# Reshaping a nanobody against a bacterial DNA-binding protein

The starting design is a 124-residue nanobody, modelled with all three binding loops (CDR1 to CDR3) against a bacterial DNA-binding protein. Every structure and outcome here is computed, and none has been checked in the laboratory.

Target: MAGLEPAHGDEILTIKEVAANLRLAARTLRQWADVGIIPAFKLGRQWRFRRTDIENWLRGGADRRKFDG

Starting nanobody: QVQLVESGGGLVQAGGSLRLSCAASGRTSSIYAVGWFRQAPGKEREFVAAILWSSGFAYYADSVKGRFTISRDNAKNTVYLQMNSLKPEDTAVYYCAARTRSSTSVRGGEYPYWGQGTQVTVSS

Predicted structure:
């Protein structure tokens, strides 16, 4: 499906992948996504993350100031 | 749709306490999470605390951990922010905001429903 092959550098990551990269427990990352402090979207019932969104979030110092749409 | 109304703001001396309330109305059964945010003059809005409606899991900004407590009363459709040991740096307009089940499907971090804000002023 064309929507599942993101542009170069814009991979879709799972909870497991992001939690490993951030050295967080998966439960912690899931809770962060649930409250919206980390950029994420749901695909079905599972959280997914765009790599570029995560990279931008990390550069912004855990971008606590940007909770707009 | 969900409507949110904050109350409980005011003037307080440093070291004092205030309790803010966020009353929700409308389609409140769809509420997924409620958060408190604040904005001081000339600064960007910043996250303060959030709570998941069903589980009660709470998350706090580092600057308020140990001083602020977020809680909910599901029967009253109300979320509270107990603010203790207040500092002049806590002076801001405080907003509550909500996520619904339908608002989690696009980009995370979005709170589409916002209250009008309540002023908190902490004097030295």
């Amino acid at each position: 499906m064309a929507g599942l092959e993101p542009a170069h550098g814009d991979e879709i990551l799972t909870i497991k992948e992001v939690a490993a990269n951030l050295r967080l427990a998966a439960r912690t990352l899931r809770q962060w996504a649930d409250v919206g402090i980390i950029p994420a979207f749901k695909l079905g019932r599972q959280w997914r993350f765009r790599r570029t969104d995560i990279e931008n979030w990390l550069r912004g110092g855990a971008d606590r100031r940007k909770f707009d749409g | 749709q969900v409507q949110l109304v904050e109350s409980g703001g005011g003037l307080v001396q440093a070291g004092g306490s205030l309790r803010l309330s966020c009353a929700a109305s409308g389609r409140t059964s769809s509420i997924y999470a409620v958060g408190w945010f604040r904005q001081a003059p000339g600064k960007e809005r910043e996250f303060v605390a959030a709570i998941l409606w069903s589980s009660g899991f709470a998350y706090y900004a580092d600057s308020v951990k140990g001083r602020f407590t977020i809680s909910r009363d599901n029967a009253k459709n109300t979320v509270y922010l107990q603010m203790n040991s207040l500092k002049p740096e806590d002076t801001a307009v405080y907003y509550c905001a909500a996520r619904t089940r339908s608002s989690t499907s696009v980009r995370g971090g979005e709170y589409p429903y916002w209250g009008q804000g309540t002023q908190v002023t902490v004097s030295s």

Residues are numbered sequentially along each chain, not by an antibody scheme. CDR1 and CDR2 rest on the target's helix around Gln31, Asp34 and Val35 and on nearby Ile37. CDR3 hydrogen-bonds to that helix's backbone and reaches the target's Lys42, Trp47 and Arg50, while framework phenylalanines meet its Phe67. Each step swaps nanobody residues in the incumbent, the best design so far.

## Step 1: R107N and Y111M

What happens when CDR3 gives up a charge and an aromatic ring? The pair is predicted to diminish binding, and the incumbent stays. Arg107 lay near the target's like-charged Arg50, while Tyr111 hydrogen-bonded to the target's Val35 backbone and leaned on Phe67. The variant has no reliable placement, so the idea that losing the tyrosine outweighs any relief from repulsion is only an inference.

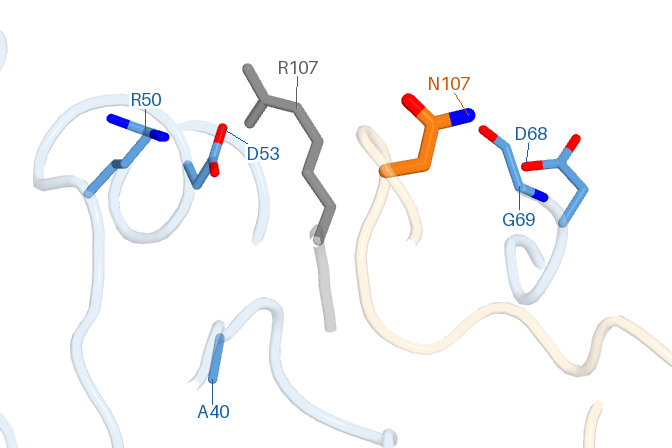
R107N laid onto the earlier pose near target Ala40, Arg50 and Asp53, with the old side chain gray, the new one orange and target residues blue. In every panel, a dashed line is a polar contact in that particular model; a bond that most other predictions lack is treated as absent in the text.

## Step 2: L52H

Does a polar ring suit CDR2 better than leucine? Predicted binding hardly moves, and the swap is dropped. His52 keeps leucine's contacts with the target's Asp34 and Val35, reaches Gln31 and hydrogen-bonds to Asp34. However, the nanobody's Tyr32 loses its own bond to that aspartate, so gain and loss may cancel.

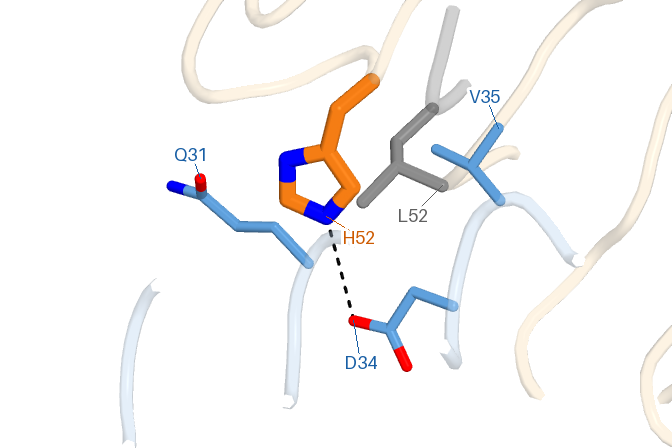
L52H beside target Gln31, Asp34 and Val35.

## Step 3: Y32R

How does a positive charge fare in CDR1? It is predicted to boost binding, and Y32R is kept. Tyr32 hydrogen-bonded to the target's Asp34; Arg32 lies against it without that bond and near the target's positive Lys42. Attraction to the aspartate may help, but the contacts, with further losses in CDR3, do not clearly explain the gain.

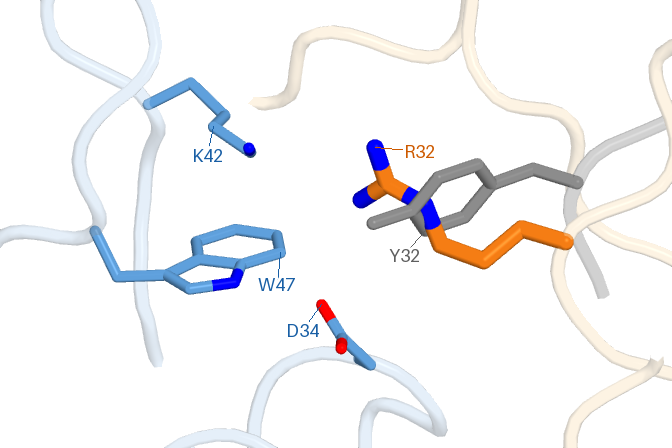
Y32R among target Asp34, Lys42 and Trp47.

## Step 4: R32Y, L52A, F57D and Y59W

What if the tyrosine returns and CDR2 is remade? These swaps are predicted to diminish binding sharply, and none is kept. The nanobody's Leu52, Phe57 and Tyr59 together covered the target's Trp32, Val35 and Ile37. An aspartate seems ill suited to that greasy patch, but the variant cannot be placed with confidence, and no swap is isolated.

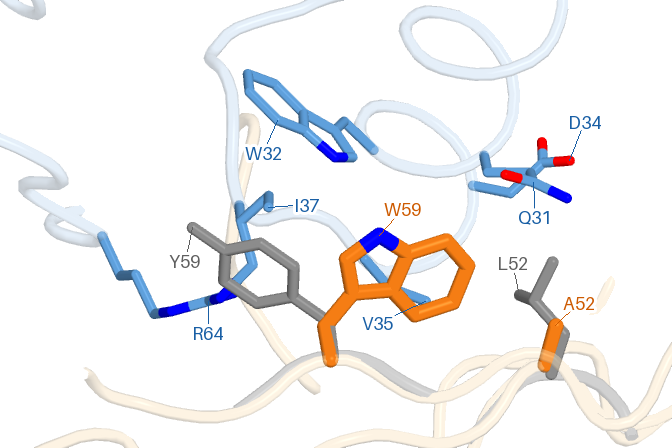
Y59W and L52A laid onto the earlier pose near target Trp32, Val35 and Ile37.

## Step 5: L52G, G108Y and G109L

Suppose bulk leaves CDR2 and appears in CDR3? The trio is predicted to boost binding and becomes the incumbent. The pose shifts, with Gly52 only grazing the target's Val35. Tyr108 gives up glycine's backbone bond to the target's Ala40 but settles against Ile37 and Trp57. Leu109, where glycine merely brushed the target's Gly36, bonds to it backbone to backbone and also meets Ile37. Burying more hydrophobic surface plausibly helps, though the credit is shared.

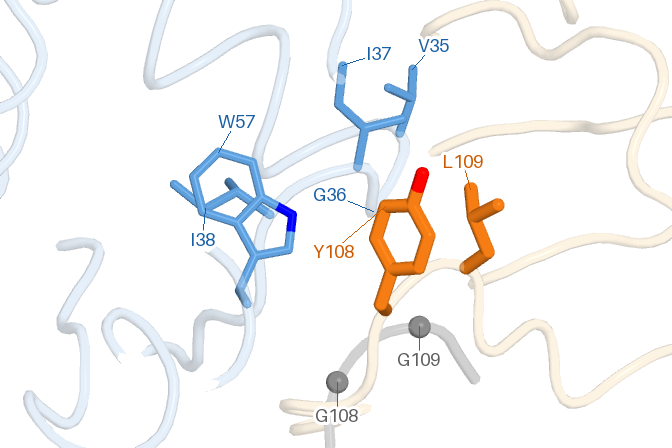
G108Y and G109L near target Gly36, Ile37 and Trp57, with the old binder laid onto the new pose.

## Step 6: R99M and V106H

What comes of removing a charge and adding a polar ring in CDR3? A boost in binding is predicted, and both swaps carry forward. Met99 rests on the target's Gly36, dropping arginine's bond to the Asp34 backbone. His106 leaves valine's place by the target's Ala40 and Phe41 to hydrogen-bond with Asp53.

As the pose shifts, the nanobody's Arg32 trades a salt bridge with target Asp34, acquired since step 3, for bonds to the backbone of Ala33 and Asp34. It also moves clear of target Lys42, so the benefit may be partly indirect.

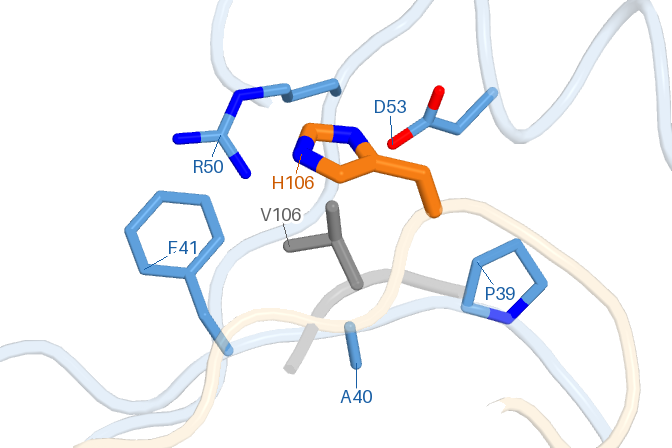
V106H near target Ala40, Phe41, Arg50 and Asp53.

## Step 7: S105G

Does this CDR3 serine need its side chain? Predicted binding is about level without it, so the incumbent stands. Serine and glycine both bond to the target's Ala40 through their backbones, which suggests that the hydroxyl adds little.

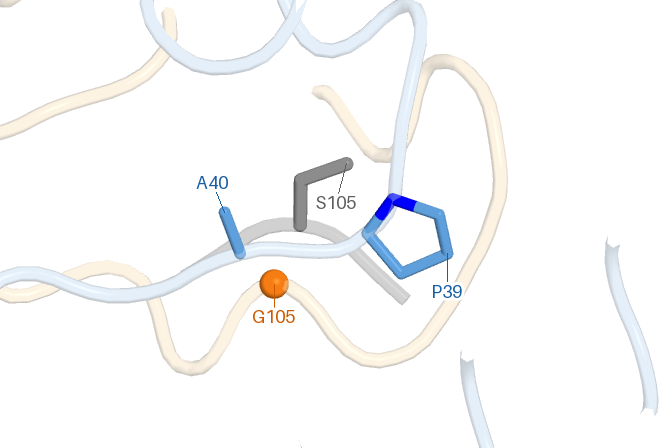
S105G beside target Pro39 and Ala40.

## Step 8: T104I, Y108F, E110Y and Y111E

How does CDR3 respond to rearranged rings and charge? The set is predicted to diminish binding greatly and is discarded, with no dependable pose to inspect. Thr104 met the target's Phe41, Tyr108 lay along Ile37, Arg64 and Phe67, and Glu110 had no steady partner. Tyr111 bonded to the target's Val35 backbone, a role that the shorter, charged glutamate probably cannot fill.

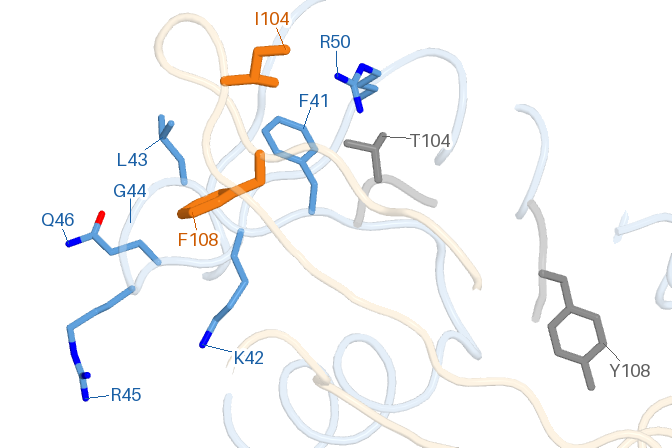
Y108F and T104I laid onto the earlier pose, with target Phe41, Lys42 and Arg50 among the residues drawn.

## Step 9: S55H, S103T, Y108W and Y111R

What about larger or longer side chains in CDR2 and CDR3? The prediction is heavily diminished binding, and the incumbent remains. Ser55 hydrogen-bonded to the target's Asp34, Ser103 skimmed Ala40 and Phe41, and the tyrosines covered Ile37 and Val35. Crowding is possible, but the variant's position is too uncertain to tell.

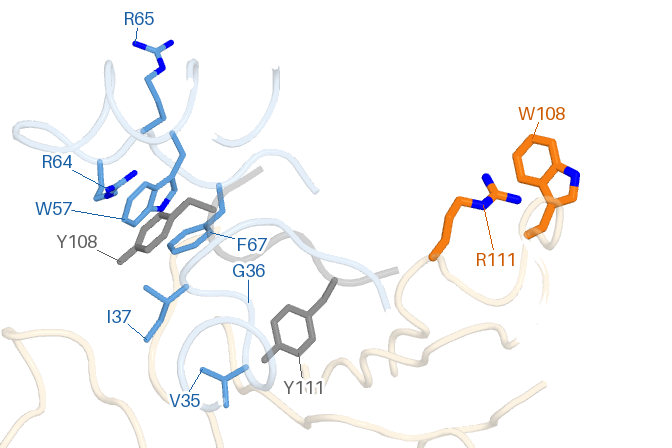
Y108W and Y111R laid onto the earlier pose near target Val35, Ile37, Trp57 and Arg64.

## Step 10: R32Y, M99R, S105N and Y108G

What if three starting residues return alongside a new asparagine? Binding is predicted to diminish, so the swaps are set aside. In a shifted pose, Arg99 takes over Arg32's bonds to the target's Ala33 and Asp34 backbone, while Tyr32 lies against Lys42 and Trp47. Asn105 lacks serine's bond to target Ala40, and Gly108 no longer covers Ile37. His106 and Leu109 lose their hydrogen bonds too, suggesting a looser grip by CDR3.

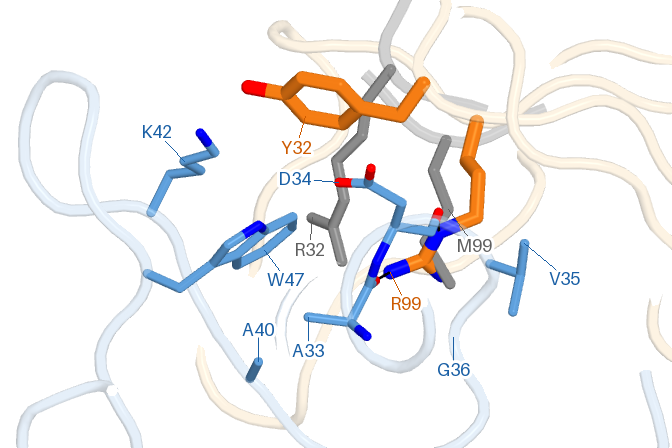
R32Y and M99R near target Ala33, Asp34, Lys42 and Trp47.

## Step 11: S105I

Can a branched hydrophobic residue replace this CDR3 serine? This swap alone is predicted to diminish binding severely, and it is not kept. Ser105 held its backbone against the target's Ala40, whereas the variant finds no convincing pose. Since glycine is tolerated, isoleucine may be too bulky or too restrictive for the loop.

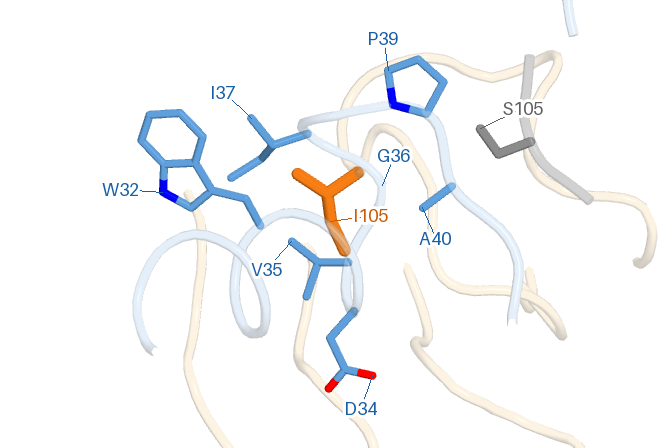
S105I laid onto the earlier pose near target Ile37, Pro39 and Ala40.

## Step 12: S103N

Does an amide at CDR3 position 103 matter? Predicted binding stays much the same, as does the incumbent. Ser103 only skimmed the target's Ala40 and Phe41, and Asn103 has no lasting contact. The pose shifts, with the nanobody's Thr104 gaining a backbone bond to target Lys42 and Arg32 losing one to target Ala33, apparently an even exchange.

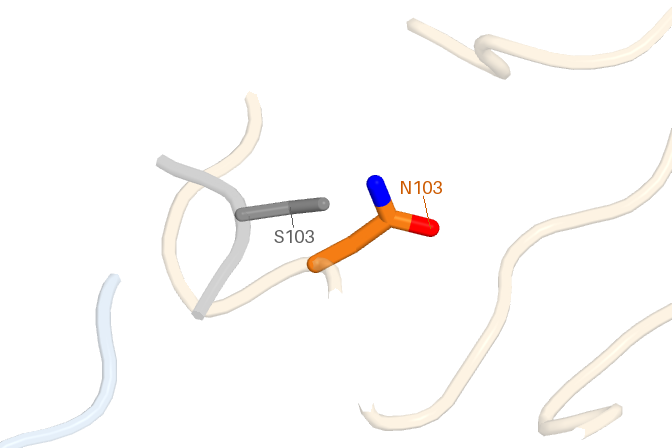
S103N, with no target residue close enough to be drawn.

## Step 13: G52F, S55R, M99L and T104L

How do added bulk in CDR2 and leucines in CDR3 work together? They are predicted to diminish binding steeply and are dropped. Gly52 and Ser55 sat by the target's Asp34, Met99 on Gly36 and Thr104 on Phe41. No trustworthy pose emerges, and because position 52 accepted leucine and histidine earlier, size there is not an obvious explanation.

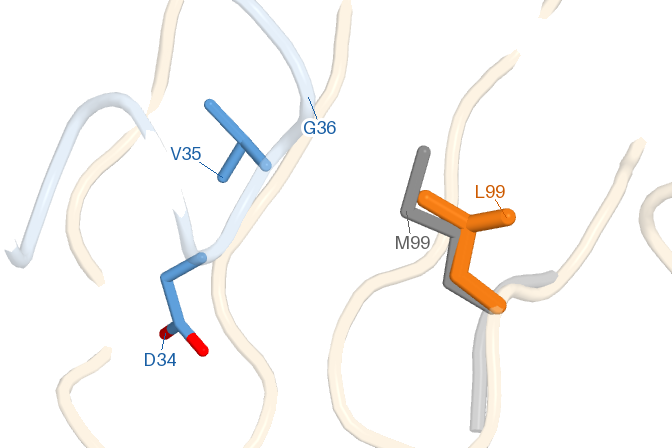
M99L laid onto the earlier pose beside target Asp34, Val35 and Gly36.

## Step 14: S29F, I31L, S105G and R107S

What follows from hydrophobic swaps in CDR1 and smaller residues in CDR3? Together they are predicted to boost binding, giving a new incumbent. Positions 29 and 31 have no steady target contact before or after. Gly105 lacks serine's bond to the target's Ala40, and Ser107 brushes Gly36 and Pro39 just as arginine did. The contacts leave the gain unexplained, although shedding a positive charge near the target's arginines could help.

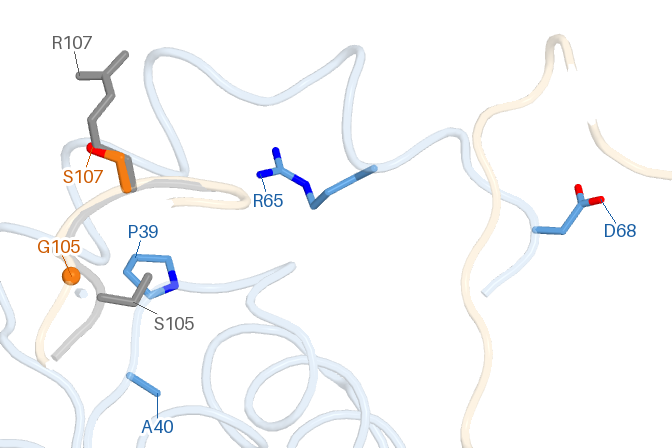
S105G and R107S near target Pro39, Ala40, Arg65 and Asp68.

## Step 15: R32K, S55N and Y59G

Can CDR1 and CDR2 take two mild swaps and the loss of a ring? Greatly diminished binding is predicted, and the incumbent holds. Arg32 bonded to the target's Ala33 and Asp34 backbone, Ser55 bonded to Asp34, and Tyr59 covered Ile37. Lysine keeps the charge but lacks arginine's broad hydrogen-bonding head. With no credible pose, any of the swaps could be responsible.

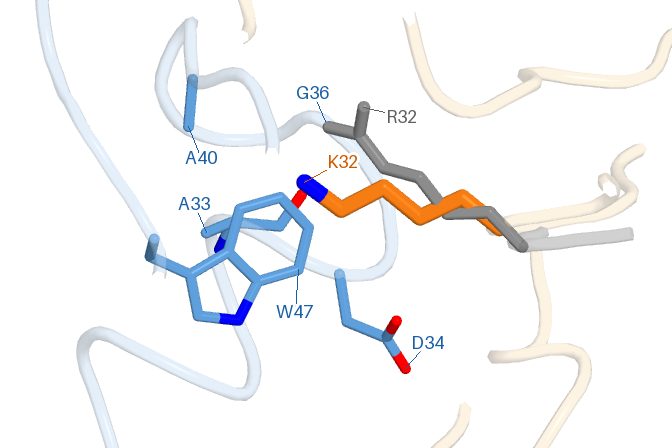
R32K laid onto the earlier pose near target Ala33, Asp34 and Trp47.

## Step 16: R32I

Will a purely hydrophobic side chain serve at this CDR1 position? It is predicted to diminish binding drastically and is discarded. Arg32 lay against the target's Trp47 while bonding to the backbone of Ala33 and Asp34. The variant cannot be positioned reliably, probably because isoleucine offers neither the reach nor the hydrogen-bond donors.

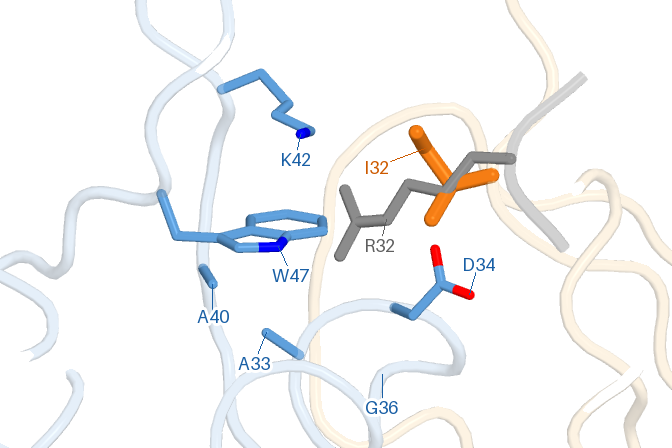
R32I laid onto the earlier pose near target Ala33, Asp34, Lys42 and Trp47.

## Step 17: R32S, M99R, H106K and S107R

What if positive charge leaves CDR1 and gathers in CDR3? This is predicted to diminish binding, and nothing carries forward. Ser32 and Arg99 both bond to the target's Asp34 backbone, but Arg32's contacts with Ala33 and Trp47 are gone. Lys106 forms a salt bridge with target Asp53 yet loses histidine's contact with Arg50, and Arg107 only grazes Gly36. A new salt bridge evidently need not improve the whole design.

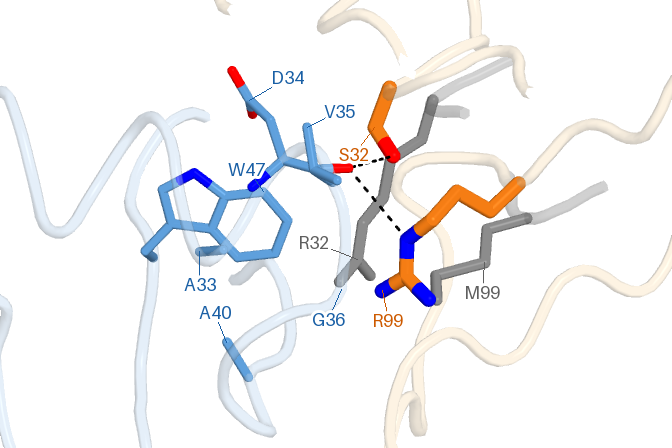
R32S and M99R near target Ala33, Asp34, Gly36 and Trp47.

## Step 18: I51V and F57R

How does CDR2 handle a trimmed isoleucine and a charge in place of a ring? The pair is predicted to diminish binding strongly, so the incumbent stays, and the variant's pose is unresolved. Ile51 hardly touched the target's Val35, whereas Phe57 spread across Gln31, Trp32, Val35 and Ile37. Charge on this largely hydrophobic patch is the likelier cause, though it is not tested alone.

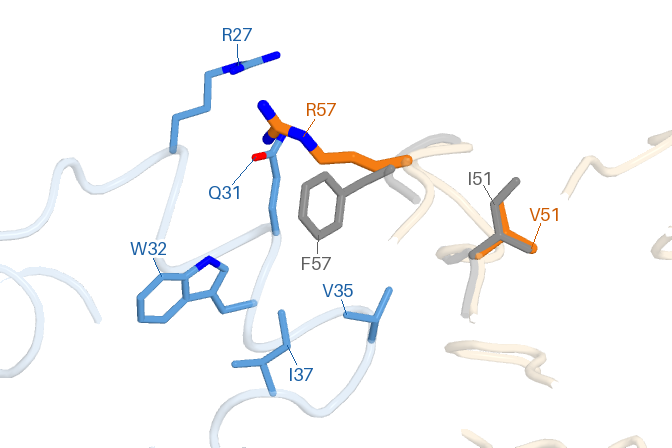
F57R and I51V laid onto the earlier pose near target Gln31, Trp32, Val35 and Ile37.

## What this target wants

The best design comes from step 14 and carries S29F, I31L, Y32R, L52G, R99M, S105G, V106H, R107S, G108Y and G109L. It is predicted to bind far better than the start, with a moderately confident interface.

Final nanobody: QVQLVESGGGLVQAGGSLRLSCAASGRTFSLRAVGWFRQAPGKEREFVAAIGWSSGFAYYADSVKGRFTISRDNAKNTVYLQMNSLKPEDTAVYYCAAMTRSSTGHSYLEYPYWGQGTQVTVSS

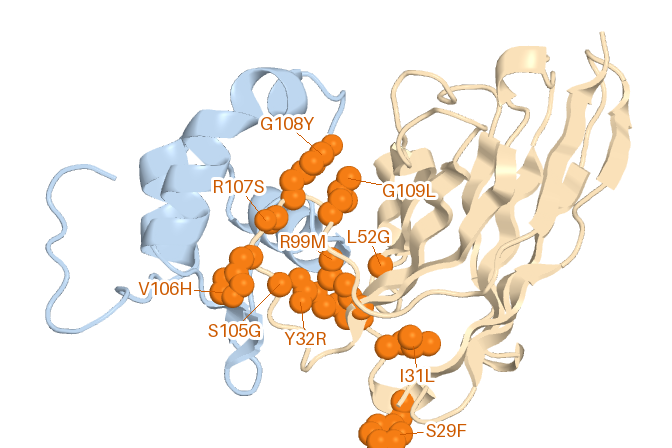
The whole final complex, with the target pale blue, the binder pale orange and side chains that differ from the start as orange spheres.

The predictions favor hydrophobic cover for the target's Trp32, Val35 and Ile37, supplied by the nanobody's aromatic Phe57, Tyr59 and Tyr108, with Met99 resting on target Gly36. They also favor hydrogen bonds to the target's backbone where the helix ends: from Arg32 to Ala33 and Asp34, from Tyr111 to Val35, and from the backbone of Leu109 to Gly36. The nanobody's polar Ser55 and His106 pair with the target's Asp34 and Asp53.

Single swaps give the clearest guidance: the models prefer arginine over tyrosine or isoleucine at nanobody position 32, and serine or glycine over isoleucine at 105. More tentatively, since these changes come only in groups, they argue against charge at 57, replacing Tyr111, stripping the rings from 59 or 108, and piling positive charge into CDR3.